# Fitting a helical minibinder to a YcxB-like protein

The target, a YcxB-like C-terminal domain-containing protein from Eubacteriales, offers a surface where helices meet strands and loops. Phenylalanines, valines and a methionine form a nonpolar patch, bordered by polar and charged side chains. A 93-residue minibinder covers it mainly with helix 3, supported by helices 2 and 5.

Target sequence: MEKQVWGNERDAIFQDQLDEGIRYRLKEQEIEEFYKWFSRTVLEGKRQGKSRVLKGMVGSNLKEETVLQTGPGSIHILAGLQNLRLLYSAVSKLDMTENLILFFDQKDFWAVPKRALGEEKEAAAWFEQLRCRCEEGKQARISMSKTEQQREGKKGFR

Starting binder sequence: QAQIDFDELRKNLNIFFGEDQKEYVEEIVDFLKEIAKSRKSKNMQIAFRFLLKQLAQFVLKKFAKHPSKGSYDAAQYLAKEYGDEELLEKLKQ

All structures and binding effects here come from computational prediction, and none is measured. Each mutant is built from and compared with the template, meaning the best design so far. Substitutions are always in the binder.

## The aromatic patch and its polar border

The first mutant has aspartate in place of Phe31, tryptophan in place of Phe50 and valine in place of Gln57. It is expected to be a stronger binder than the starting design. On helix 3, Trp50 keeps the contacts with target Phe38, Asp108 and Phe109 and also reaches Phe34 and Val58. Val57 stays against target Asn61 but gives up a hydrogen bond to Gln82, while position 31 on helix 2 trades target Arg47 and Lys50 for Ser51. The larger indole plausibly fills the patch better, though the three effects cannot be separated. All three substitutions enter the template.

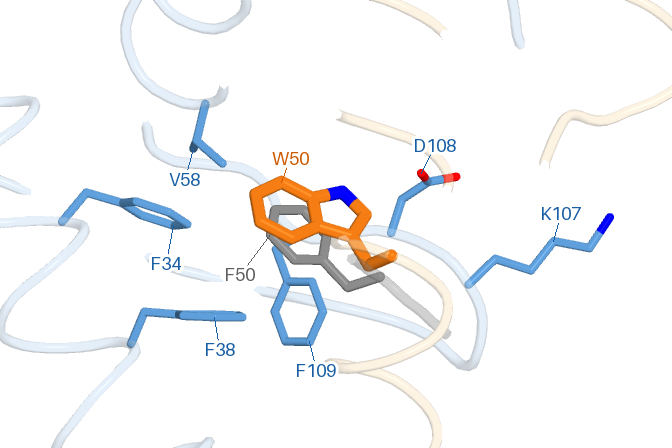
Tryptophan in place of Phe50 near target Phe34, Phe38, Val58 and Phe109, with the old side chain gray, the new one orange and target residues blue. Here and below, any dashes link polar atoms that lie close in one sampled model; the discussion ignores those that don't recur across predictions.

Next come isoleucine in place of Leu32, glutamate in place of Lys53 and alanine in place of Val57, together predicted to impair binding severely. Positions 32 and 57 lose steady contact with target Leu54 and Asn61, respectively. Reversing the charge at position 53 removes a salt bridge to target Asp108 and may add repulsion. Any of these losses could contribute.

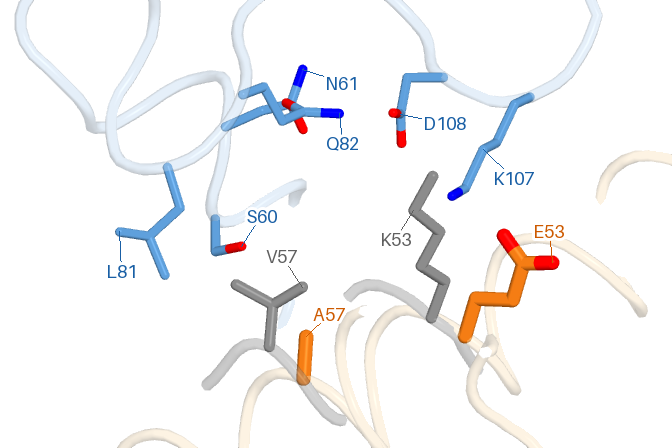
Glutamate in place of Lys53 and alanine in place of Val57, with target Asn61, Gln82, Lys107 and Asp108.

With tryptophan in place of Leu32, glutamate in place of Trp50 and lysine in place of Glu86, the mutant is expected to be a much weaker binder. It cannot be placed reliably on the target, so its contacts are unknown. Exchanging the indole for a carboxylate among the target's phenylalanines is a likely cost, but the substitutions on helices 2 and 5 may matter too.

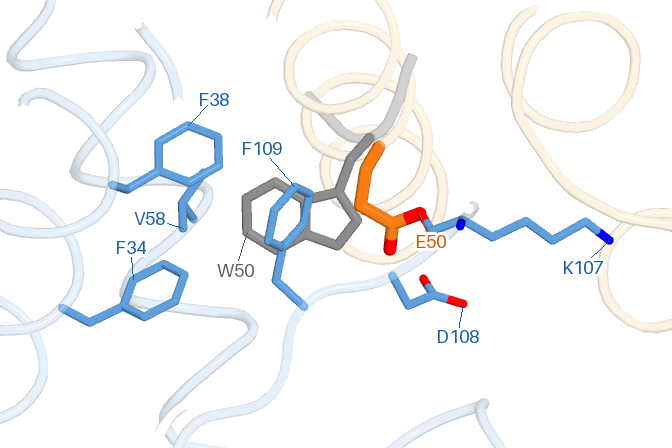
Glutamate in place of Trp50, overlaid on the template's pose beside target Phe34, Phe38, Asp108 and Phe109.

Tyrosine in place of Gln54, on helix 3, is predicted to impair binding greatly. The glutamine rests against target Val58 and hydrogen-bonds to Asn61 through both side chain and backbone. Tyrosine still touches that asparagine, but keeps only the backbone bond and loses the valine contact. This site apparently suits a slender amide better than a bulky ring.

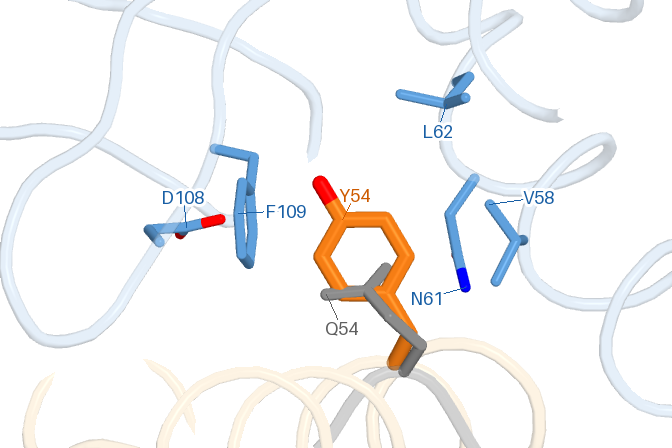
Tyrosine in place of Gln54, near target Val58, Asn61 and Leu62.

## The flanking helices

On helix 2, valine in place of Tyr24 is predicted to leave binding about the same. Either residue meets target Val53, suggesting that a small nonpolar surface suffices. Binder Glu27 gains hydrogen bonds to target Ser51 and the Arg52 backbone without evident benefit, and the template keeps its tyrosine.

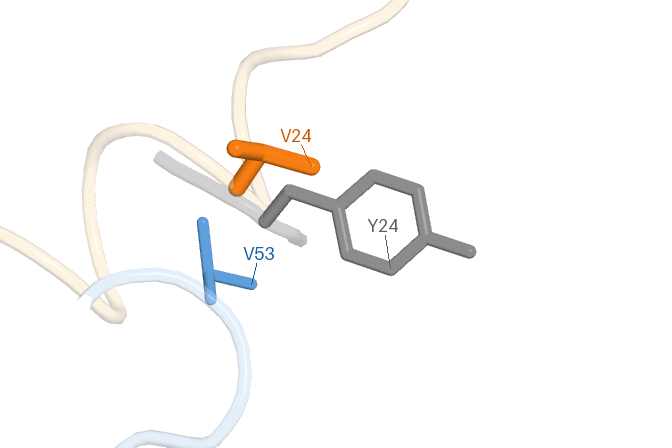
Valine in place of Tyr24, beside target Val53.

On helix 5, phenylalanine in place of Glu86 is predicted to improve binding. The glutamate only grazes target Leu81, Gln82 and Asn83, whereas the ring lies against Leu81 and Asn83, probably giving the leucine a more suitable nonpolar partner. Elsewhere, binder Asp31 gains a hydrogen bond to target Ser51, and binder Gln54 gains one to target Gln82. Phe86 is carried forward.

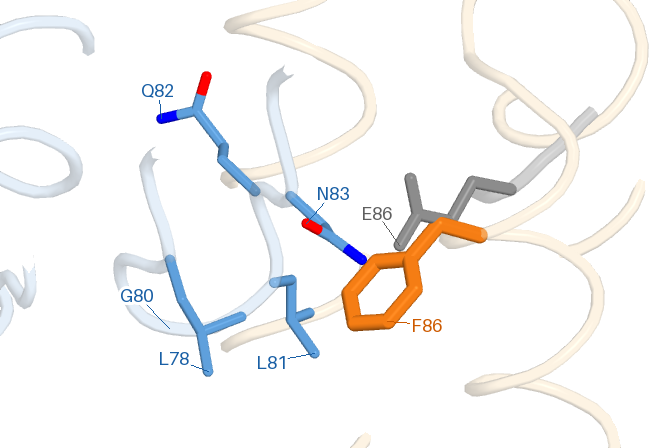
Phenylalanine in place of Glu86, with target Leu81, Gln82 and Asn83.

## Along helix 3 and its neighbours

Methionine in place of Ile46, isoleucine in place of Gln54 and tyrosine in place of Lys90 give what is expected to be a far weaker binder. Met46 exchanges target Lys107 for Phe104, and Tyr90 remains on target Leu81. Ile54 touches target Met57, Val58 and Asn61 but loses the hydrogen bonds to Asn61 and Gln82. This echoes the tyrosine mutant at position 54, although the cause is not isolated here. Binder Asp84 also comes close to the like charge of target Asp108.

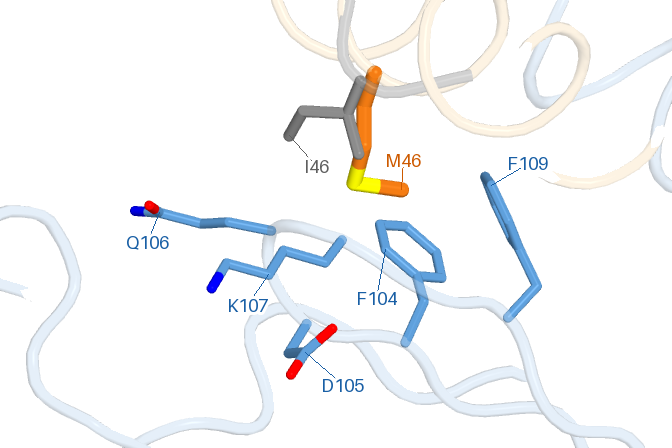
Methionine in place of Ile46, near target Phe104, Gln106, Lys107 and Phe109.

Another mutant combines histidine in place of Asp31, phenylalanine in place of Lys53 and histidine in place of Lys61. The set is predicted to impair binding sharply. Position 31 moves its hydrogen bond from target Ser51 to Arg47. Phe53 touches target Asp108 but cannot pair with its charge. His61 retains target Leu81 while losing the hydrogen bonds to Ser60 and the salt bridge to Glu64. Removing both lysines may well outweigh a new salt bridge between binder Asp84 and target Lys107.

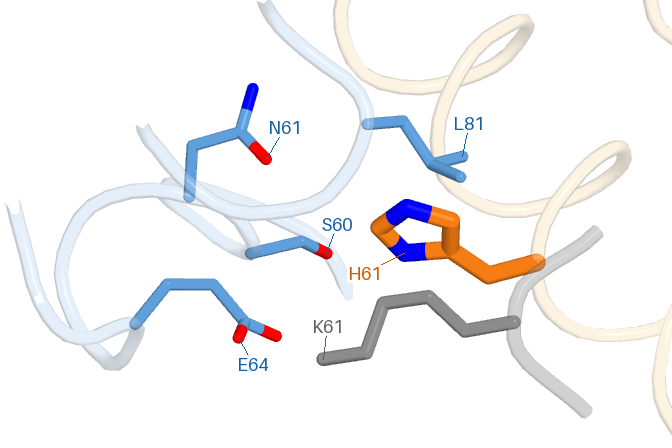
Histidine in place of Lys61, with target Ser60, Asn61, Glu64 and Leu81.

Methionine in place of Phe58 is predicted to improve binding. The new side chain keeps target Met57 and lets go of Ser60, while binder Leu51 gains contact with that same target methionine. A flexible chain may let this nonpolar cluster settle more closely than a rigid ring does, even though binder Lys61 loses a hydrogen bond to target Ser60. Met58 joins the template.

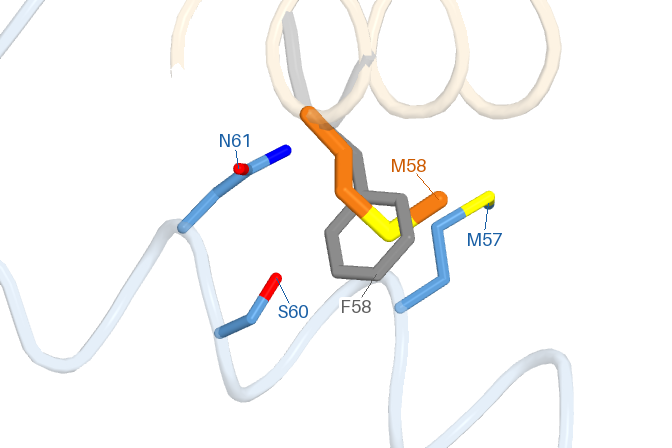
Methionine in place of Phe58, beside target Met57, Ser60 and Asn61.

## Around target Val53 and Met57

Phenylalanine in place of Tyr24 makes little predicted difference to binding. The ring still meets target Val53, so the hydroxyl seems dispensable. The template is unchanged.

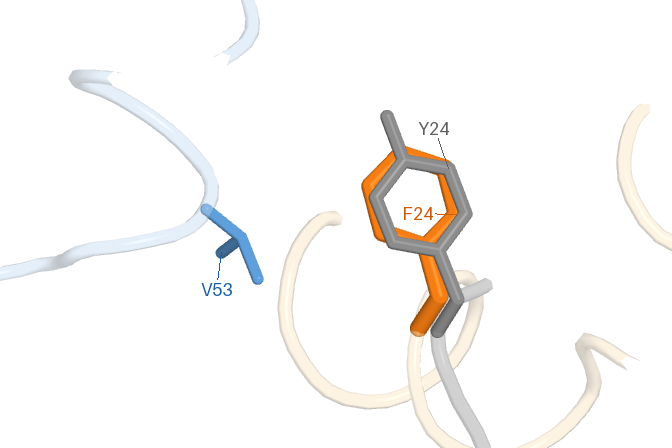
Phenylalanine in place of Tyr24, next to target Val53.

One turn along helix 2, valine in place of Ile28 is expected to bind about as well as the template. Although shorter by one carbon, it still reaches target Val53, which may be all this position requires. Ile28 stays.

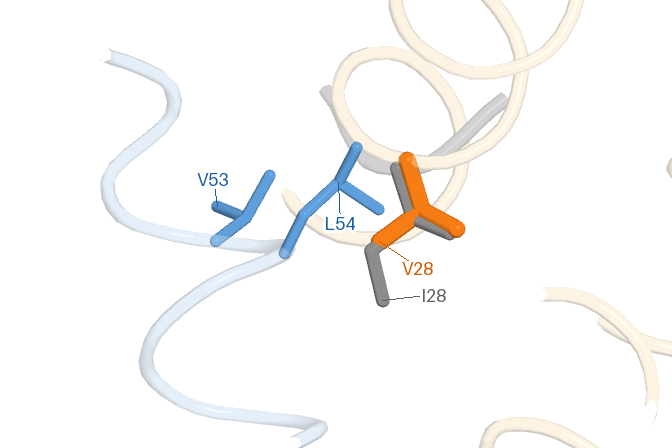
Valine in place of Ile28, with target Val53 and Leu54.

The mutant with glutamate in place of Leu51, on helix 3, is expected to be a much weaker binder. Leucine sits against target Phe38 and Met57; glutamate meets Leu54 instead, and the whole binder shifts. Burying a charge in this nonpolar patch is probably too costly. New salt bridges from binder Glu27 and Asp31 to target Arg52 and Arg47 do not compensate.

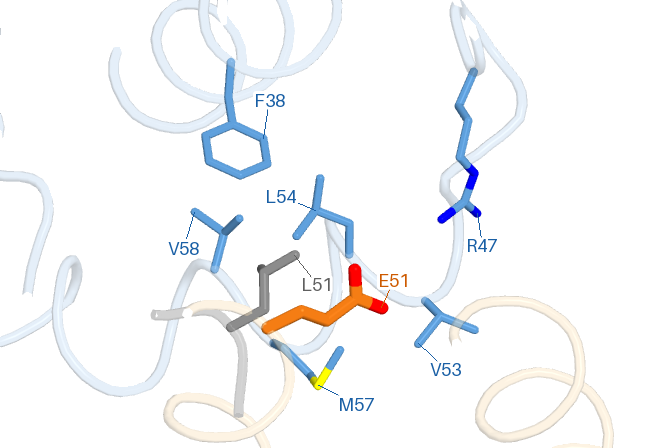
Glutamate in place of Leu51, among target Phe38, Leu54, Met57 and Val58.

Aspartate in place of Tyr24 is predicted to impair binding. Contact with target Val53 persists, but binder Leu32 and Leu51 part from target Leu54 and Met57, respectively. Since valine and phenylalanine are both tolerated here, the likely problem is a charge beside a nonpolar partner, more than the loss of a ring.

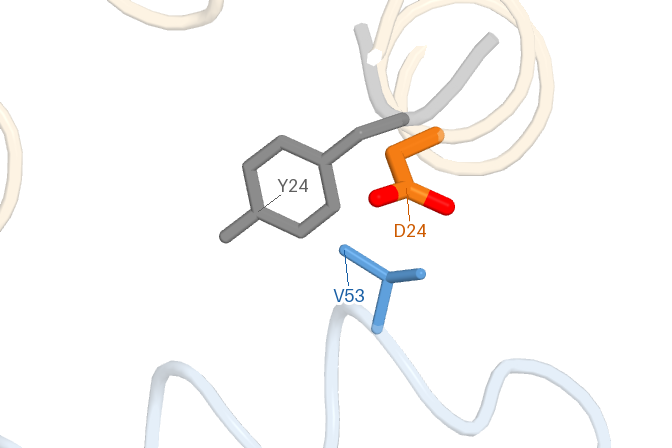
Aspartate in place of Tyr24, beside target Val53.

## Where helix 2 turns into helix 3

With glutamine in place of Ile35 on helix 2, the design is expected to be a weaker binder. Both side chains touch target Gln48, and binder Glu27 even gains a salt bridge to target Arg52. The contacts do not explain this result.

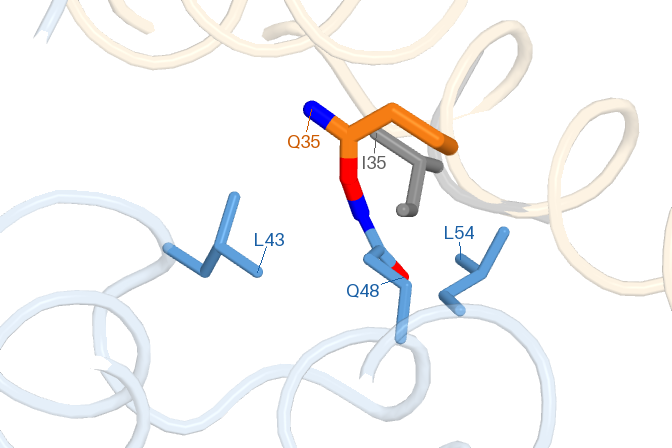
Glutamine in place of Ile35, near target Leu43, Gln48 and Leu54.

Early in helix 3, methionine in place of Ala47 is predicted to impair binding. It keeps target Phe38 and Phe109 and adds Val42 and Leu43, but binder Leu51 loses target Met57. The extra bulk may prop the surfaces apart, so a side chain that touches more need not fit better.

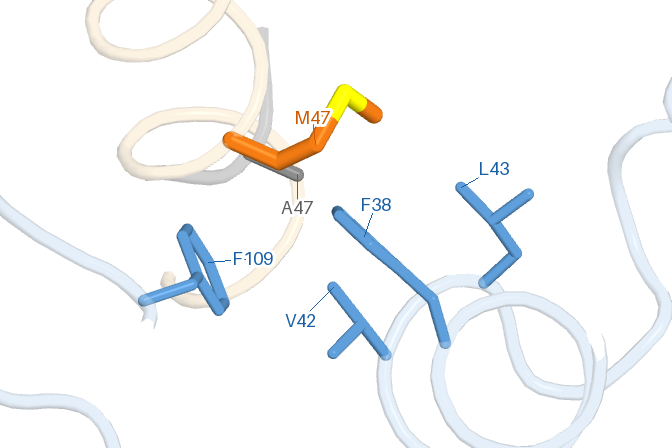
Methionine in place of Ala47, with target Phe38, Val42, Leu43 and Phe109.

A mutant carrying alanine in place of Ile28, glutamine in place of Glu34 and serine in place of Asn43 is expected to be a weaker binder. Gln34 preserves the contact with target Gln48. Ala28, however, only brushes target Val53 and Leu54, and Ser43 gives up target Phe104 for glancing contacts nearby. The two shortened side chains may leave the interface looser, though neither is tested alone.

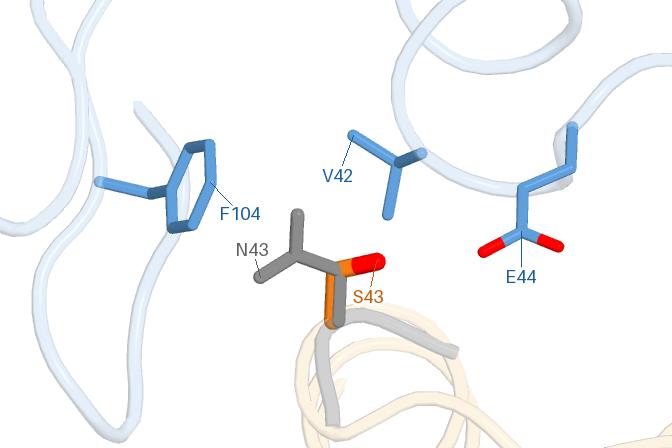
Serine in place of Asn43, near target Val42, Glu44 and Phe104.

## The whole interface

The best design overall carries Asp31, Trp50, Val57, Met58 and Phe86, and is expected to be a much stronger binder than the starting design.

Final binder sequence: QAQIDFDELRKNLNIFFGEDQKEYVEEIVDDLKEIAKSRKSKNMQIAFRWLLKQLAVMVLKKFAKHPSKGSYDAAQYLAKEYGDEFLLEKLKQ

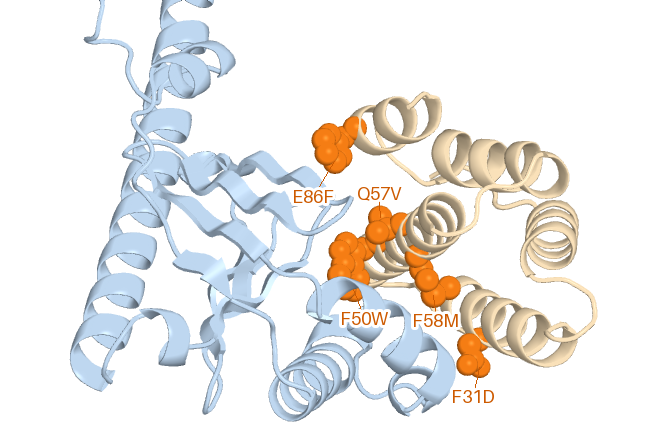
The final complex, with the target pale blue, the binder pale orange and side chains that differ from the start as orange spheres.

The predictions favor a nonpolar centre on binder helix 3: a large aromatic at position 50 for the target's phenylalanines, a small residue at 47, and leucine at 51 with flexible methionine at 58 against target Met57. Around it, they favor glutamine at 54 for hydrogen bonds to target Asn61 and Gln82. Lysines at 53 and 61, facing target Asp108 and Glu64, also appear useful, though that evidence comes from combined substitutions.

On the flanks, the predictions favor phenylalanine at binder position 86 against target Leu81, isoleucine at 35, and largely nonpolar side chains at 24 and 28, where size has some latitude. They argue against negative charge at 24 or 51, added bulk at 47, and trading away the hydrogen-bonding amide at 54.